Researcher: The target is an S1 motif domain-containing protein from Actinomycetes: MAALPVGAPIAGEVIGRQPFGVFIRIDGAPDAVGLAEVTTMPREGELPPMGARITGTVVSHAEHNHQVRVRLANRRP

The starting antibody Fv, numbered sequentially along its heavy (H:) and light (L:) chains, is: VH: QVQLQESGPGLVKPSQTLSLTCSFSGFSLSTSGNLIGWIRQPSGKGLEWLAHINWNDYKDYNPSLKSRLTISKDTSKNQVSLKITSVTAADTAVYFCARNLSETGAFVSWGQGTLVTVSS VL: DIQMTQSTSSLSASVGDRVTITCRASQSIYFTLNWYQQKPGKAVKLLIYWASSLQSGVPSRFSGSGSGTDYTLTISSLQQEDFATYFCQQILLTPTTFGQGTKLEIK

Modeller: Every structure and binding effect discussed here is computed, not measured.

Researcher: What does L:Phe31His/L:Trp50Asn do? The phenylalanine rests on target His66, and the tryptophan on target Leu35, Ala62 and Gln67.

Modeller: Predicted affinity is about unchanged, so the starting design stays. L:His31 keeps the His66 contact, L:Asn50 hydrogen-bonds to target Asn65 and Gln67, and L:Ser53 also bonds to Asn65. These polar contacts may offset the lost packing.

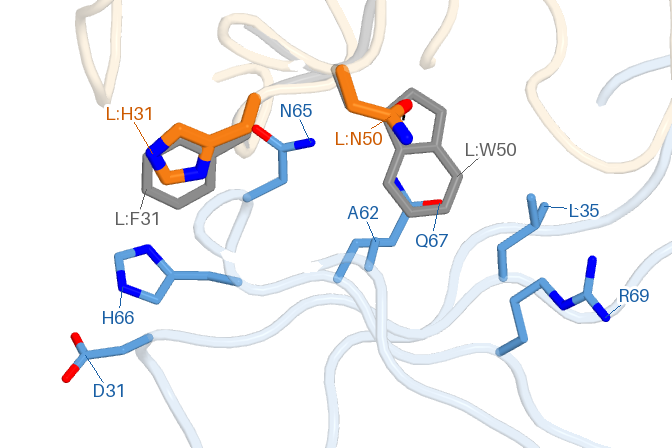
L:Phe31His/L:Trp50Asn near target Asn65, His66 and Gln67, with old side chains gray, new ones orange and target residues blue. Dashes in these pictures mark polar contacts in a single prediction; the text goes by what most predictions agree on, which may be fewer bonds.

Researcher: And L:Leu93Ile/L:Thr94Ser? Both old residues hydrogen-bond to target Gln18; the leucine also touches Met50, and the threonine bonds to Arg17's backbone.

Modeller: Predicted affinity increases, making this the best design so far. L:Ile93 keeps leucine's contacts, while L:Ser94 lies against Gln18 and bonds backbone to backbone with Arg17. The loop may fit this target strand better.

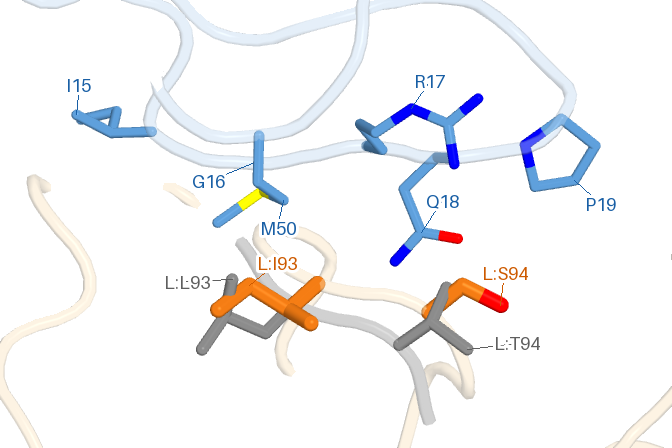
L:Leu93Ile/L:Thr94Ser beside target Arg17, Gln18 and Met50.

Researcher: On that design, what about L:Trp50Leu/L:Ile91Phe? The tryptophan now covers target Phe23, Val33, Leu35 and Gln67; the isoleucine contacts Gln18, Phe20 and Phe23.

Modeller: The calculation strongly disfavors it. L:Leu50 touches only target His64, L:Phe91 loses Phe20, and H:Glu103 and L:Ile93 each lose a backbone hydrogen bond. Poorer coverage of the hydrophobic patch, without polar compensation, probably contributes.

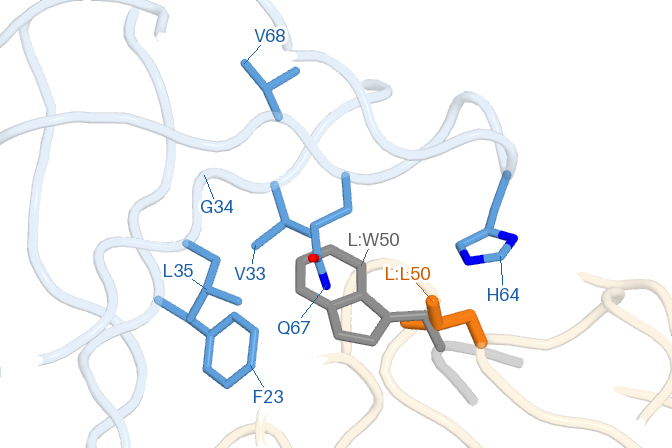
L:Trp50Leu with target Phe23, Leu35, His64 and Gln67.

Researcher: H:Asp60Ser/L:Phe31Thr changes residues touching target Pro19 and His66, respectively. How does it fare?

Modeller: The predicted effect is positive, and both edits carry forward. H:Ser60 still meets Pro19, L:Thr31 hydrogen-bonds to target Gln67, and L:Trp50 gains contact with Ala62. The new bond may help, though neither edit is tested alone.

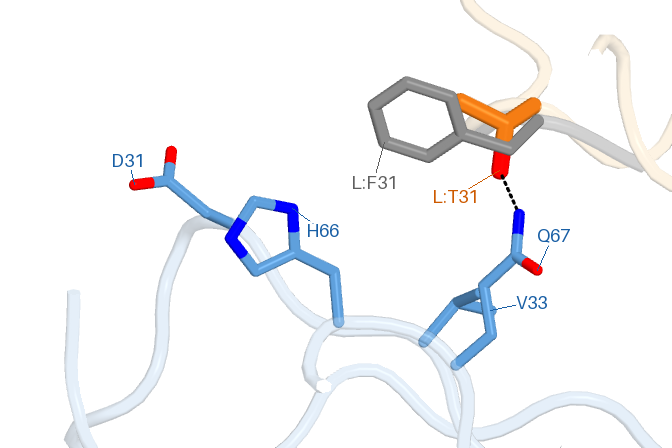
L:Phe31Thr near target His66 and Gln67.

Researcher: What of L:Thr31Phe/L:Ser94Thr, which reverses two edits where the binder meets target Gln67, Arg17 and Gln18?

Modeller: Predicted affinity decreases. L:Phe31 trades the Gln67 bond for contact with His66, and L:Ser52 loses its bond to target His64. L:Thr94 adds a bond to Gln18, apparently too little to compensate.

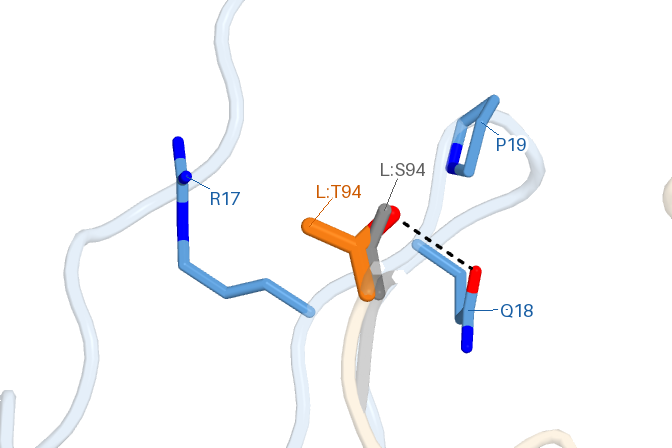
L:Ser94Thr beside target Arg17, Gln18 and Pro19.

Researcher: And L:Thr32Trp/L:Leu92Asn? Both old residues touch target Phe23; the leucine also covers Ile15 and Gly16 and pairs with Arg17's backbone.

Modeller: It is computed to be very unfavorable. L:Trp32 spreads across target Phe23, Val33, Gly34, Leu35 and Gln67, but L:Asn92 hardly engages, L:Trp50 loses Leu35, and H:Glu103 loses its bond to Arg69. The added bulk may disturb neighbors, while asparagine seems poorly suited to leucine's nonpolar site.

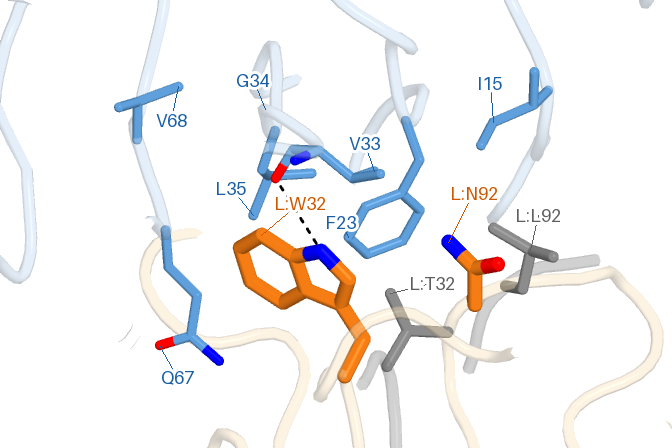
L:Thr32Trp/L:Leu92Asn with target Ile15, Phe23 and Val33.

Researcher: Consider H:Trp55Ile/H:Glu103His/L:Trp50His/L:Leu92Gln. On the target, H:Trp55 touches Val38 and Thr39, H:Glu103 holds Arg69, and the light-chain pair flanks Phe23.

Modeller: This variant is disfavored by the calculation. H:His103, L:His50 and L:Gln92 all make hydrogen bonds, but the latter two leave Phe23, and H:Ile55 finds no stable partner. Lost nonpolar packing probably outweighs the polar gains.

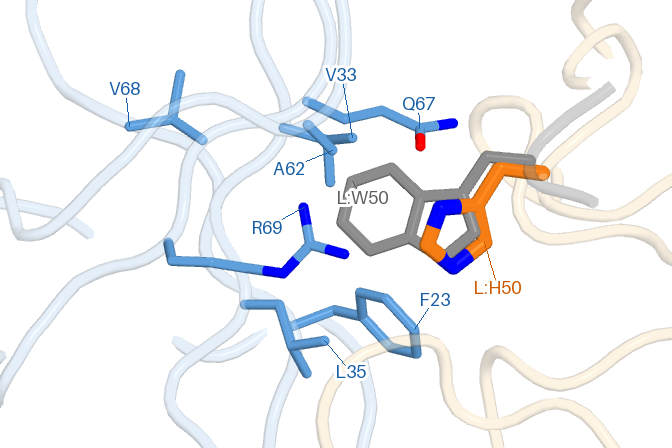
L:Trp50His near target Phe23, Leu35 and Gln67.

Researcher: What happens with H:Asn56Glu/H:Ser60Glu/L:Ile93Leu/L:Ser94Thr? H:Asn56 has no lasting contact, H:Ser60 meets target Pro19, and the light-chain pair contacts Arg17, Gln18 and Met50.

Modeller: Predicted affinity decreases sharply. The glutamates gain no partners, and light-chain positions 92 and 94 lose their backbone-to-backbone bonds with Arg17, although L:Thr94 still bonds to that strand. Looser pairing and uncompensated charge could both matter.

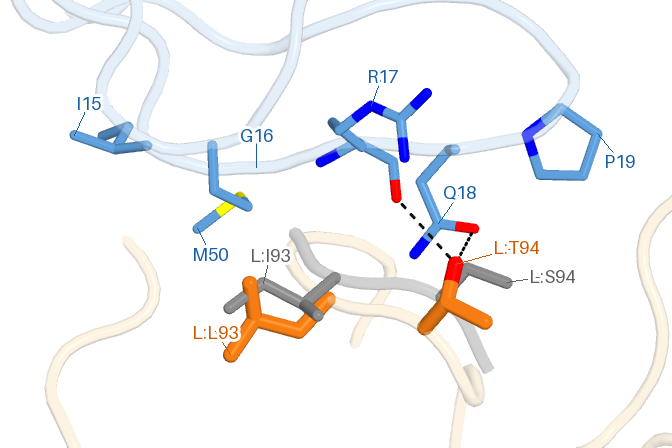
L:Ile93Leu/L:Ser94Thr beside target Arg17, Gln18 and Met50.

Researcher: And H:Leu35Ile/H:Tyr58Leu/L:Thr32His/L:Ser53Asp? The leucine sits on target Pro19 and Phe20; the others touch Glu44, Phe23 and Glu63, respectively.

Modeller: The predicted effect is strongly negative. The binder shifts: H:Ile35 and H:His52 lose Pro19, while H:Leu58 moves to target Val38, L:His32 adds Val33, and L:Asp53 meets His64. Repulsion between that aspartate and Glu63 is one possible contributor.

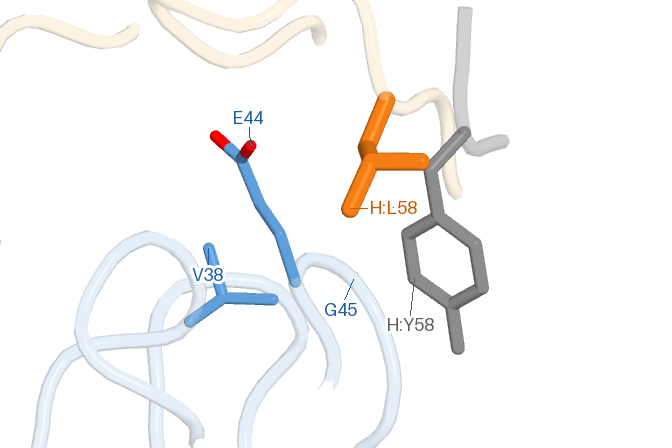
H:Tyr58Leu with target Val38 and Glu44.

Researcher: How about H:Glu103Asp/L:Leu92Phe? The glutamate contacts target Arg69, and the leucine covers Ile15, Gly16 and Phe23.

Modeller: The pair is computed to be unfavorable. L:Phe92 retains leucine's contacts. H:Asp103 bonds through its backbone to target Glu37 and Arg69 but stops packing against Arg69, and L:Trp50 loses Ala62. Aspartate may be too short, though the ring could also be responsible.

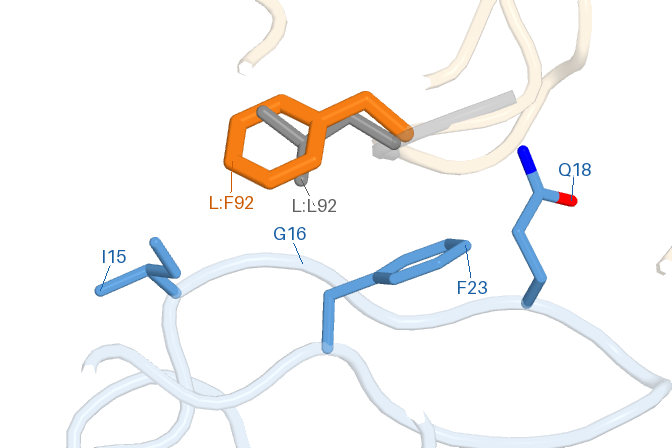
L:Leu92Phe near target Ile15, Gly16 and Phe23.

Researcher: What about H:Ser60Leu/H:Gly105Glu/L:Ser52Thr/L:Leu92His? In order, the old residues touch target Pro19, graze Phe20, bond to His64 and cover the Ile15 patch.

Modeller: It is strongly disfavored by the calculation. No reliable binding arrangement emerges, so contacts cannot explain the result.

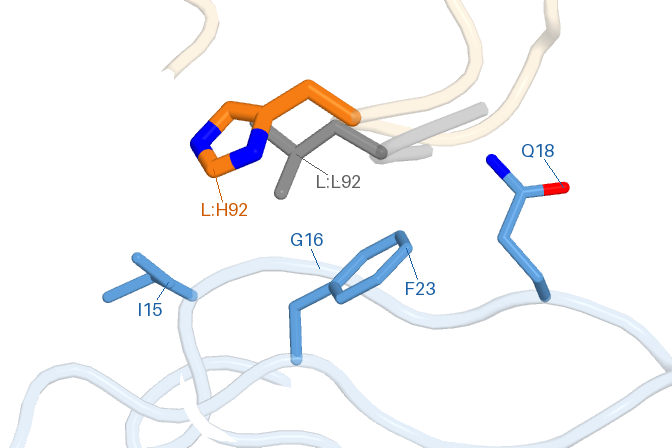
L:Leu92His with target Ile15, Gly16 and Phe23.

Researcher: And H:Ser32Arg/L:Tyr30His? The serine only brushes target Thr39, while the tyrosine lies on Ile15 and Val33.

Modeller: The predicted effect is roughly neutral, so neither edit is kept. L:His30 preserves tyrosine's contacts, suggesting either ring fits. H:Arg32 rests on Thr39 and bonds to its backbone, without evident net benefit.

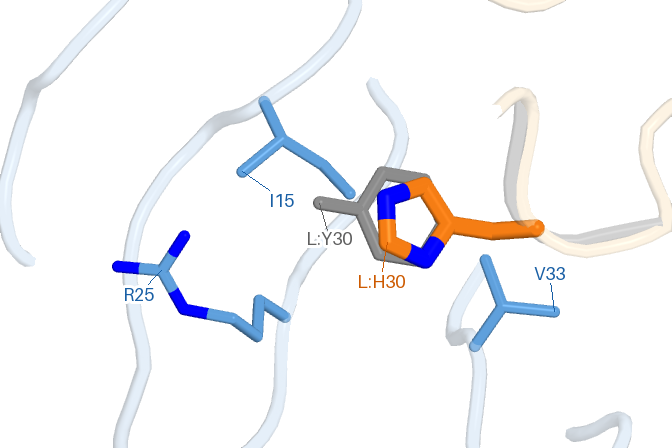
L:Tyr30His near target Ile15, Arg25 and Val33.

Researcher: H:Ser60Tyr/H:Asn100Gly replaces a serine on target Pro19 and an asparagine scarcely reaching Phe20. What follows?

Modeller: Predicted affinity decreases. H:Tyr60 adds target Leu47, but H:Gly100 makes no consistent contact, H:Ser102 stops packing against Glu37, and L:Ser52 loses its His64 bond. Glycine may make the heavy chain's third binding loop too flexible.

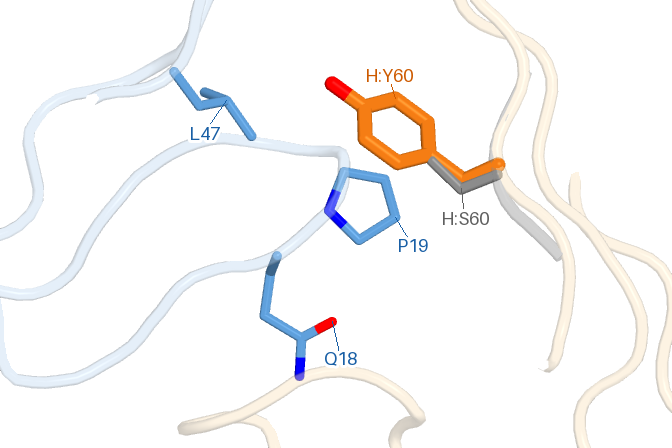
H:Ser60Tyr beside target Pro19 and Leu47.

Researcher: What does H:Trp55Ser/H:Glu103Asp/L:Ile91Leu/L:Leu92His do? The heavy-chain residues contact target Val38, Thr39 and Arg69; the light-chain pair covers Ile15, Gly16, Phe20 and Phe23.

Modeller: The predicted effect is large and negative. The binder cannot be placed with confidence, leaving the cause unclear. Both variants containing L:His92 behave this way, but neither isolates it.

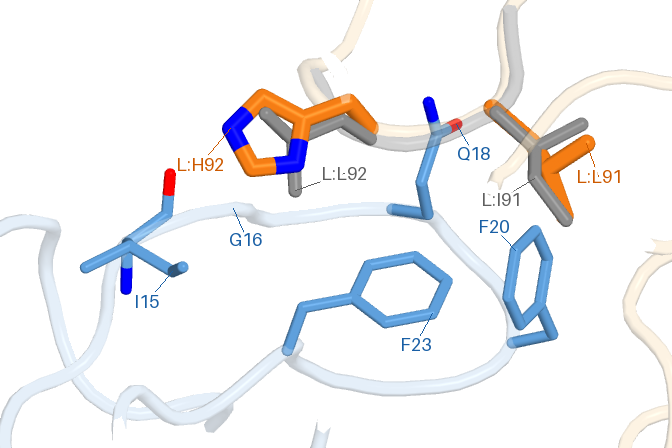
L:Ile91Leu/L:Leu92His with target Ile15, Phe20 and Phe23.

Researcher: And H:Leu35Phe/H:Tyr58Asp/H:Asn100Leu/L:Ser53Gly? The leucine touches target Pro19 and Phe20, the tyrosine Glu44 and the serine Glu63; the asparagine skims Phe20.

Modeller: This variant is favored by the calculation and becomes the best design so far. H:Phe35 keeps leucine's contacts and adds target Val38, H:Leu100 settles against Phe20, and H:Asp58 forms a salt bridge with Arg43. L:Gly53 hardly meets Glu63, and H:Ser102 leaves Phe20. Fuller hydrophobic packing and charge pairing plausibly share the credit.

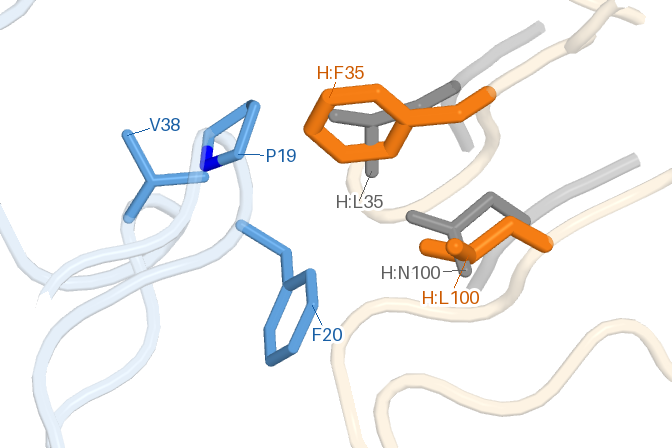
H:Leu35Phe/H:Asn100Leu near target Pro19, Phe20 and Val38.

Researcher: From there, what about L:Tyr49Phe/L:Ser94Asp? The framework tyrosine hydrogen-bonds to target Glu63, and the serine contacts Arg17 and Gln18.

Modeller: Predicted affinity stays about level, so the edits are not kept. L:Phe49, lacking the hydroxyl, loses Glu63. L:Asp94 retains serine's contacts, including the backbone bond, and adds target Pro19. The changes may cancel, or each may matter little.

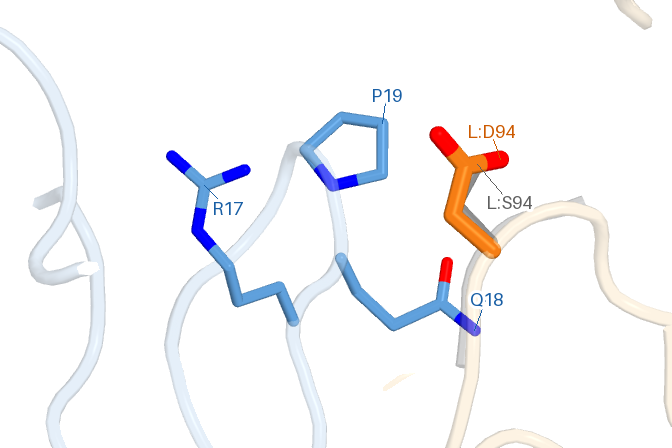
L:Ser94Asp beside target Arg17, Gln18 and Pro19.

Researcher: Which design is best overall?

Modeller: The one carrying H:Leu35Phe/H:Tyr58Asp/H:Asp60Ser/H:Asn100Leu/L:Phe31Thr/L:Ser53Gly/L:Leu93Ile/L:Thr94Ser. The calculation strongly favors it over the start and models its interface confidently. Its sequence is: VH: QVQLQESGPGLVKPSQTLSLTCSFSGFSLSTSGNFIGWIRQPSGKGLEWLAHINWNDDKSYNPSLKSRLTISKDTSKNQVSLKITSVTAADTAVYFCARLLSETGAFVSWGQGTLVTVSS VL: DIQMTQSTSSLSASVGDRVTITCRASQSIYTTLNWYQQKPGKAVKLLIYWASGLQSGVPSRFSGSGSGTDYTLTISSLQQEDFATYFCQQILISPTTFGQGTKLEIK

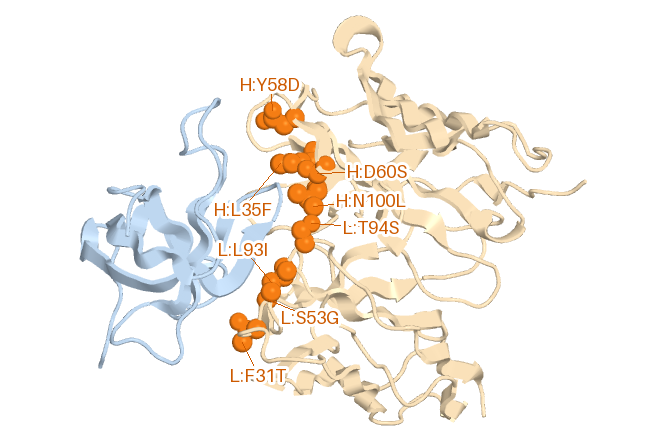
The final complex, with the target pale blue, the binder pale orange and side chains differing from the start as orange spheres.

Researcher: What does this target want from a binder?

Modeller: The predictions favor hydrophobic side chains over its nonpolar surface: H:Phe35, H:Leu100 and L:Ile91 around target Phe20, L:Trp50 and L:Leu92 around Phe23, and H:Trp55 on Val38. They also favor backbone bonds from light-chain positions 91 to 94 to target Arg17 and Gln18, with serine or possibly aspartate at 94.

Around that core, they favor matched polar partners: acidic H:Asp58 for target Arg43, small L:Thr31 for Gln67, L:Ser52 for His64, and H:Glu103's backbone for Glu37 and Arg69.

Because the edits come in groups, the cautions are tentative. The predictions argue against polar replacements for L:Leu92, larger residues at L:Thr32 or H:Ser60, and giving up L:Trp50's packing without enough compensation, which asparagine may supply. Extra hydrogen bonds do not reliably raise predicted affinity, especially when hydrophobic packing is lost.